# Reshaping a minibinder against type III pantothenate kinase

The target is type III pantothenate kinase from Pseudomonas.

Target sequence: MAFVGAYHLVKGACLVIDLGTAITSDFVDASGKHLGGFICPGMPLMRNQLRTHTRRIRYDDAEAEKALVRLVPGRATAEAVERGCSLMLRGFAMTQIEIAREYWGDDFAIFVTGGDAVLVADVLPGARIVPDLVFVGLALACPLR

Starting binder sequence: SSEYPKFLQSLSEDELLAYARKEMRRLRELAKKAGDPKAKKQYERRFKNFEVIVEIIQERRAQ

Structure prediction before any mutation:
């Protein structure tokens, strides 16, 4: 649903990436037509599944936060898991840009939302982080004057 | 919640710009005062939304 707001923000094609519990990407052309998208697990789901189904993966939220200070290969379980999952988010985001370029060359806007947007911001140069795309899009959708 | 975006849509662009800037100041102060990290994060999130509104209006005017 986040992509509905993005169409109102720009005249032109856009790529919308939502980094929430699930990760979604949505491709919207210049006419406002939704061309499709992708869905995969986000950080909360990946983290929870590893902690739930792998008995050797145990660490708390403080360890997780400390692990994400940098993305070098981990030497502890928390580092390996958190950094690996973060790299999956970053790789996903980078491939979405490649797909958007196949549709539109360089003629598209990128919007990023969701709680984990900060984890991919540096690999999406030019992207606009918008915490609530629906709200912002609706506020700007009917500029009557 | 559904009436809040309609209120904003009723504003002229200059009025929306002024409203957004006023909300950004208010939300920045609330974030500074917030003791609860969840509340602080929520104020910062709302601040960012209005910041984007201001940025988009400014970009439209620059074209």
């Amino acid at each position: 649903m986040a992509f509905v707001g993005a169409y109102h923000l720009v005249k032109g094609a856009c790529l919308v990436i939502d980094l929430g519990t699930a990760i979604t990407s949505d491709f919207v052309d210049a006419s406002g037509k939704h061309l499709g998208g992708f869905i995969c697990p986000g950080m909360p789901l990946m983290r929870n599944q590893l902690r739930t189904h792998t008995r050797r993966i145990r660490y708390d939220d403080a360890e997780a936060e400390k692990a994400l200070v940098r993305l070098v290969p981990g030497r502890a379980t928390a580092e390996a898991v958190e950094r690996g999952c973060s790299l999956m988010l970053r790789g996903f985001a980078m491939t979405q840009i490649e797909i958007a370029r196949e549709y539109w060359g360089d003629d598209f806007a990128i919007f990023v939302t969701g709680g984990d947007a900060v984890l991919v911001a540096d690999v999406l140069p030019g992207a606009r982080i918008v915490p609530d795309l629906v709200f912002v899009g609706l506020a700007l959708a009917c500029p009557l004057r | 919640s559904s009436e809040y975006p309609k209120f904003l849509q009723s504003l002229s662009e200059d009025e929306l710009l002024a409203y957004a800037r006023k909300e950004m100041r208010r939300l920045r102060e609330l974030a500074k005062k917030a003791g609860d990290p969840k509340a602080k994060k929520q104020y910062e999130r709302r601040f960012k939304n209005f910041e984007v509104i201001v940025e988009i209006i400014q970009e439209r005017r620059a074209q």

All structures and changes in binding described here are computed predictions, unconfirmed by measurement.

## The contacts around target P131 and F135

What does K48Y, in the binder's third helix, do to the starting design?

Result: The variant underperforms in silico, so the starting design remains the parent sequence, the best so far. Binder K48 lies against target I129 and P131, whereas the tyrosine variant cannot be placed reliably. A rigid ring may suit this loop less than a flexible, charged chain.

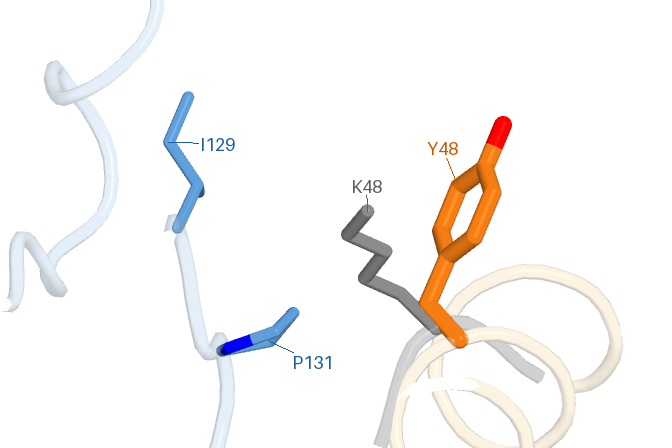
K48Y beside target I129 and P131, with the old side chain gray, the new one orange and target residues blue. In every panel, a dashed line is a polar contact in that particular model; some don't hold up in repeat predictions, and the text doesn't count them.

What happens with P5M in the first helix?

Result: The edit is predicted to stabilize the complex greatly and is carried forward. Proline only grazes target F135 and L138, while methionine settles against both and reaches A139, which binder L8 stops touching. The longer, pliable chain probably covers this hydrophobic patch better.

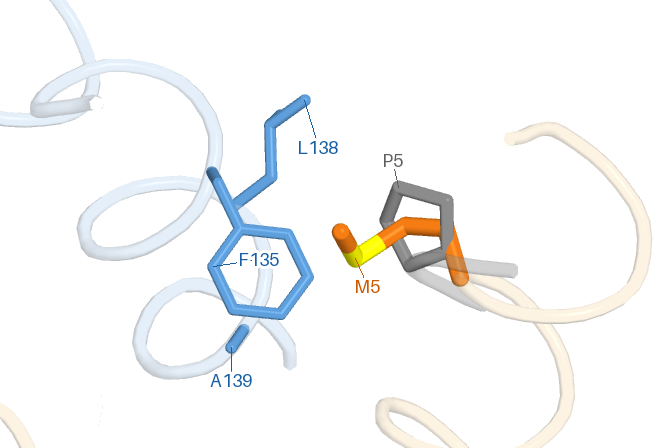
P5M with target F135, L138 and A139.

How does the third-helix charge reversal R45E fare?

Result: The predicted effect is strongly negative, and the edit is dropped. Arginine rests on target P131; with glutamate, no dependable arrangement emerges. Repulsion from neighboring target D132 is one possible cause.

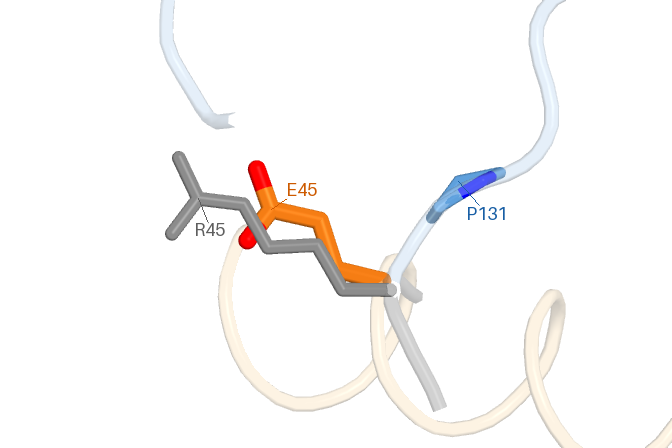
R45E with target P131.

What follows from I53T+E55Q, further along that helix?

Result: The pair is predicted to be very harmful and is discarded. In the parent sequence, I53 meets target V136 and L140, and E55 forms a salt bridge with target R128. The variant's placement is uncertain, and either lost hydrophobic surface or lost charge could be responsible.

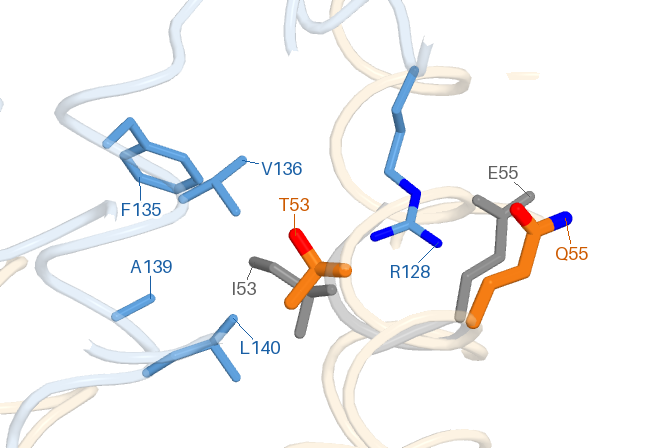
I53T+E55Q laid onto the earlier pose, with target R128, F135, V136, A139 and L140.

What does L8F change in the first helix?

Result: It is predicted to destabilize the complex severely, so leucine stays. The ring keeps leucine's contact with target F135 and adds L138 and A139. However, binder M5 loses target F135, and binder Q9 loses its hydrogen bond to the target L138 backbone. The extra bulk seems to displace useful neighbors.

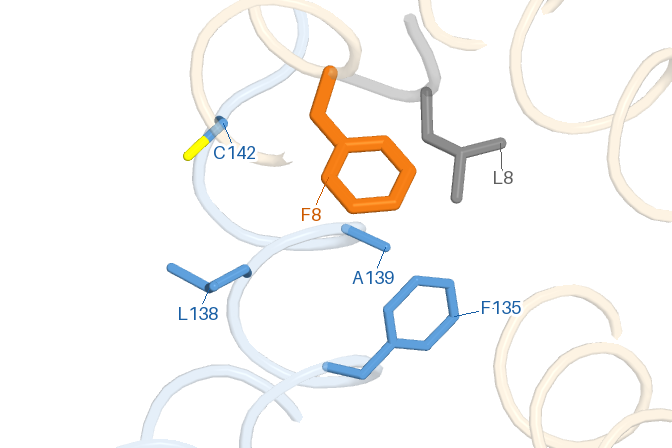
L8F with target F135, L138, A139 and C142.

## The third helix along target R128 to P131

What is the effect of K48R+Q58E, both in the third helix?

Result: The variant outperforms in silico and becomes the parent sequence. Arginine preserves lysine's contact with target P131 and adds a hydrogen bond to the target I129 backbone, despite approaching positively charged target R128. Binder V52 also gains target V136. Position 58 makes no lasting contact before or after, so the hydrogen bond is a plausible explanation, although the edits are not tested separately.

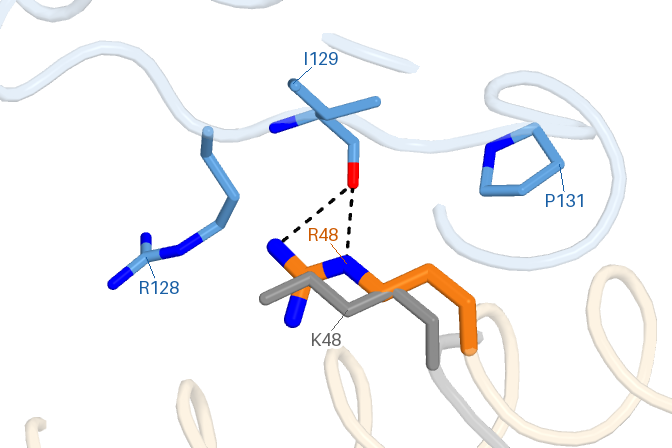
K48R with target R128, I129 and P131.

How does R48K+I56V compare with this parent sequence?

Result: The predicted effect is negative, and neither edit is kept. Lysine still touches target P131 but gives up the bond to I129. Valine retains isoleucine's contact with target L140 and adds target L9, while binder R45 gains a hydrogen bond to the target P131 backbone. These gains apparently fail to offset the lost bond, the smaller side chain at 56, or both.

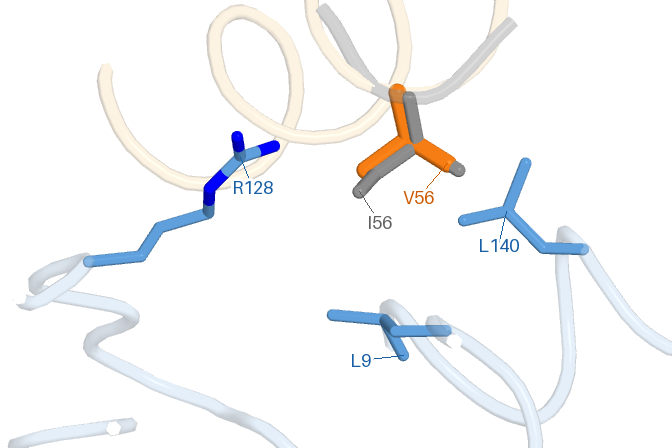
I56V with target L9, R128 and L140.

## The second helix at the target's tail

What does E13Y do in the second helix?

Result: The variant underperforms badly in silico and is set aside. Binder E13 lies against target R145, the last residue of the chain shown. The tyrosine variant has no trustworthy placement, and the contacts do not explain the size of the loss.

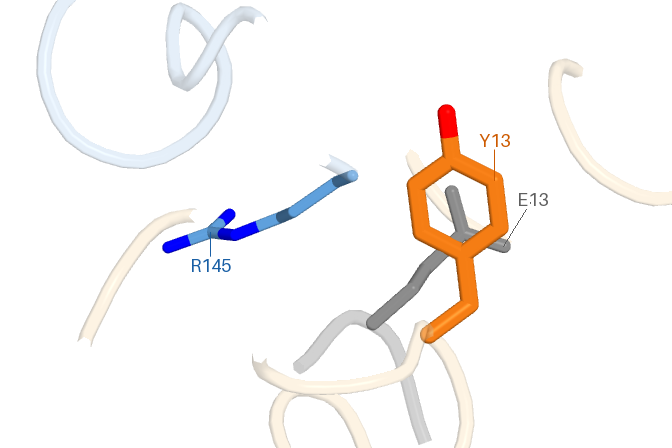
E13Y laid onto the earlier pose, with target R145.

## The central patch and its charged rim

What comes of Q9N+V52D, spanning the first and third helices?

Result: The pair is predicted to destabilize the complex greatly and is not adopted. Binder Q9 hydrogen-bonds to the target L138 backbone, and binder V52 nestles among target R128, V130 and V136. The new contacts are uncertain. Asparagine may be too short for the bond, and burying aspartate beside valines is likely costly.

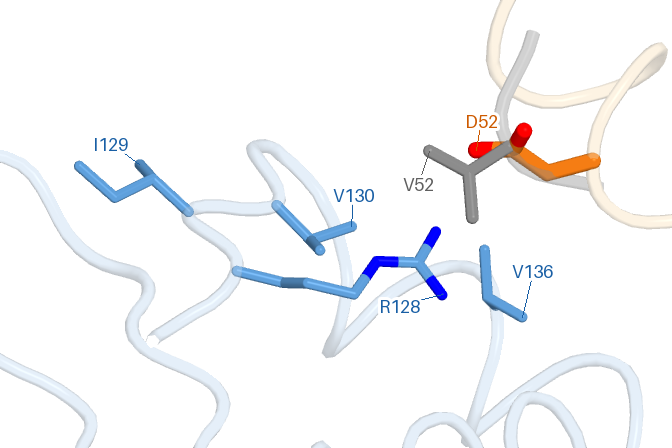
V52D with target R128, I129, V130 and V136.

What about I56V+E59R, near the end of the third helix?

Result: The variant is predicted to be very harmful, so the parent sequence stands. Valine again touches target L9 and L140, but the salt bridge from binder E59 to target R128 gives way to neighboring positive charges. Among other shifts, binder N49 loses target P131. Repulsion is a likely contributor, though the valine may share the blame.

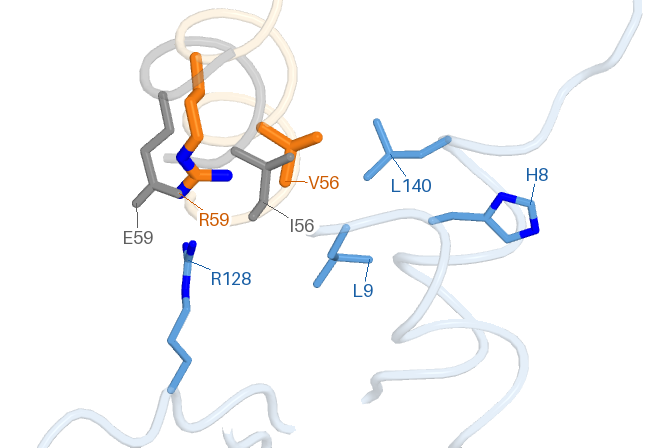
I56V+E59R with target H8, L9, R128 and L140.

How does the third helix respond to R45N+E59D?

Result: The pair is predicted to be harmless but offers no clear gain, and is not retained. Asparagine touches target P131 as arginine does, and aspartate preserves the salt bridge to target R128. Binder R48 also no longer sits close to that arginine. Charge appears to matter more than length at position 59, while position 45 can apparently do without a positive charge.

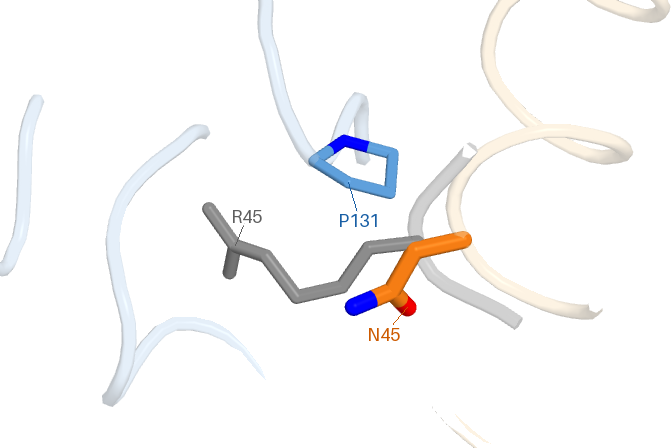
R45N with target P131.

What does R48L do on its own?

Result: It underperforms in silico, and arginine stays. Leucine maintains the contact with target P131 and removes the like-charge pairing with target R128, but its side chain cannot hydrogen-bond to target I129. This suggests that the bond is worth more than the repulsion costs.

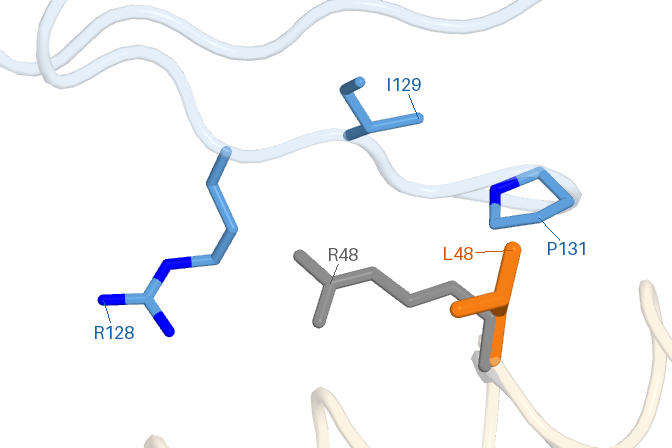
R48L with target R128, I129 and P131.

## The edge near target L140 and R145

What happens when second-helix E13Y is paired with a third-helix edit, as E13Y+R46K?

Result: The combination is predicted to be helpful, and both edits enter the parent sequence. Tyrosine lies against target R145, as glutamate does, and binder R60 gains a hydrogen bond to the target L140 backbone. Neither residue at position 46 holds a steady target contact. R46K is all that separates this variant from the much poorer E13Y, so its influence may be indirect; the contacts do not explain the reversal.

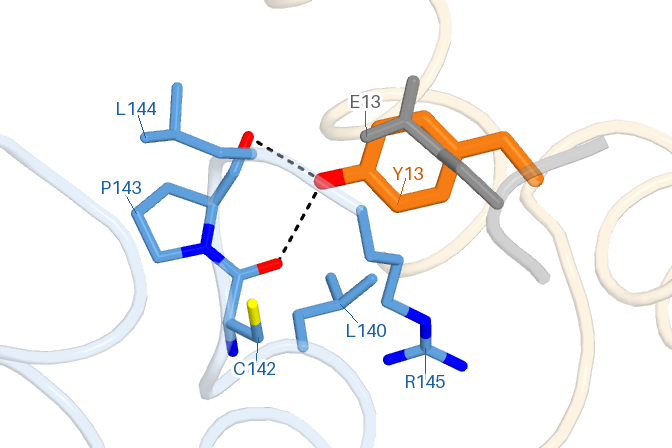
E13Y with target L140 and C142 through R145.

## The hydrophobic face and its borders

How does M5Q+E59D, in the first and third helices, turn out?

Result: The predicted effect is strongly negative, and the pair is rejected. Binder M5 covers target F135, L138 and A139, and binder E59 pairs with target R128, but the variant cannot be positioned with confidence. Since E59D is tolerated alongside R45N, suspicion falls on putting polar glutamine against a hydrophobic patch.

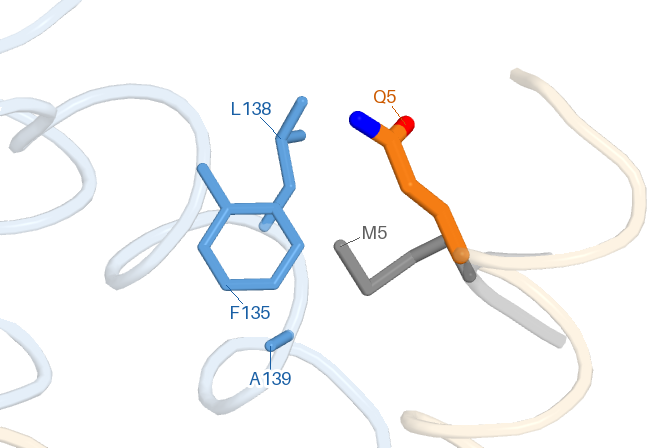
M5Q with target F135, L138 and A139.

What does V52F+I53V do in the third helix?

Result: It is predicted to destabilize the complex sharply and is left behind. Binder V52 fits against target R128, V130 and V136, and binder I53 against target V136 and L140. No reliable arrangement emerges for the variant. Phenylalanine may crowd the first site, while valine may underfill the second.

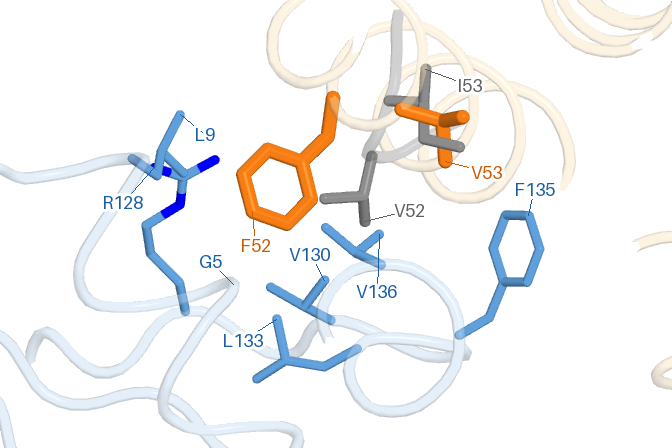
V52F+I53V with target residues including R128, V130, F135 and V136.

What is the outcome of M5F in the first helix?

Result: The variant underperforms by a wide margin in silico, so methionine remains. The ring keeps target L138 but trades target F135 and A139 for M1 and V134, while binder I53 picks up target A139. Hydrophobicity alone seems insufficient here, and methionine's flexible shape probably matters too.

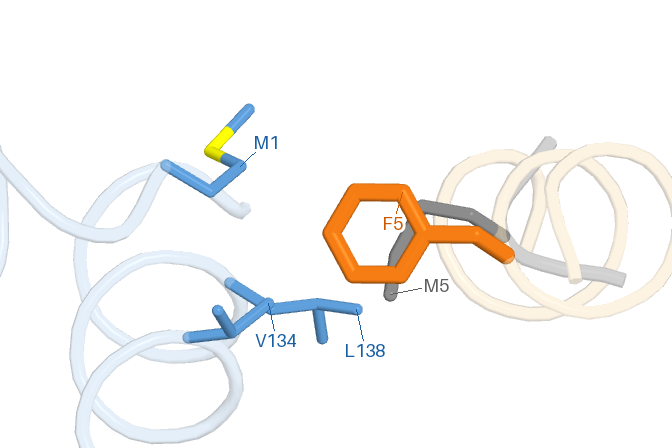
M5F, with the old binder laid onto the new pose, beside target M1, V134 and L138.

How does V52L+E55F fare in the third helix?

Result: The pair is predicted to be highly harmful and is not carried forward. Leucine enlarges a side chain already touching target R128, V130 and V136, and phenylalanine cannot reproduce glutamate's salt bridge to target R128. With the variant's placement unresolved, crowding and lost charge both remain possible causes.

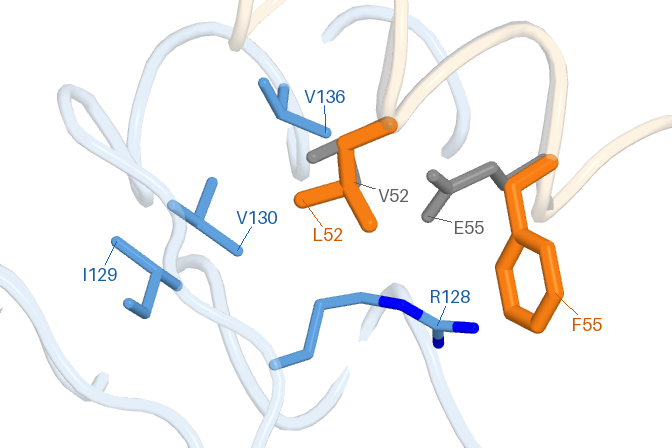
V52L+E55F laid onto the earlier pose, with target R128, I129, V130 and V136.

What does L16V do in the second helix?

Result: Its predicted effect is large and negative, so leucine is kept. Binder L16 only brushes target A139, L140 and R145, and the valine variant has no dependable placement. Such faint contacts do not explain the loss. Valine, which favors helices less, may disturb the binder's own fold.

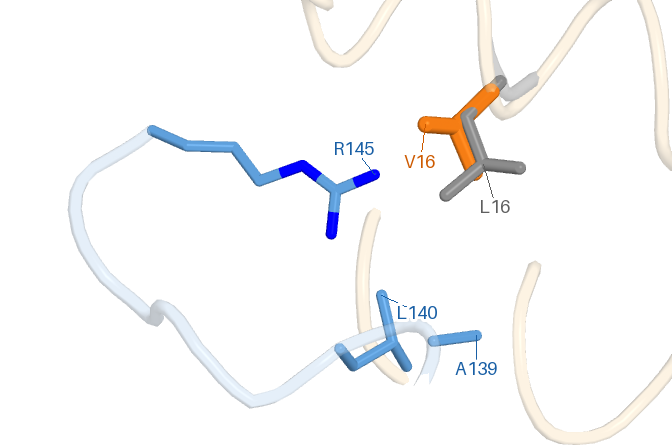
L16V laid onto the earlier pose, with target A139, L140 and R145.

## The whole interface

The best design carries P5M+E13Y+R46K+K48R+Q58E. It far outperforms the starting design in silico, and its interface is modelled with confidence.

Final binder sequence: SSEYMKFLQSLSYDELLAYARKEMRRLRELAKKAGDPKAKKQYERKFRNFEVIVEIIEERRAQ

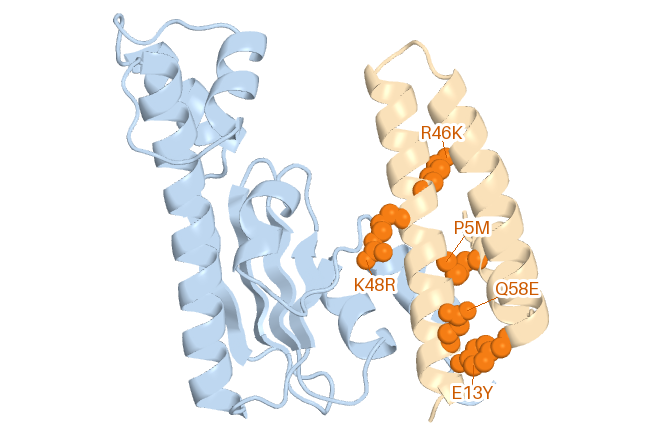
The final complex, with the target pale blue, the binder pale orange and side chains that differ from the start as orange spheres.

The predictions favor a closely fitted hydrophobic center over target F135 to L140. Binder Y4, M5, L8 and F50 gather around target F135, while binder V52, I53, I56 and I57 cover target V130, V136 and L140. Flexible methionine at position 5 gives the clearest single gain. Positions 8, 52 and 53 fare best with their original aliphatic side chains, though 52 and 53 are edited only in pairs.

Around this center, the predictions favor hydrogen bonds to the target backbone from binder Q9, R48, N49 and R60, and acidic side chains at 55 and 59 facing target R128. Binder Y13 is favored only together with K46. The models argue against aromatic rings at 5, 8 and 48, glutamate at 45 and valine at 16. With less certainty, because the evidence comes from paired edits, they also disfavor polar residues at 5, 52 and 53, extra bulk at 52 and a positive charge at 59.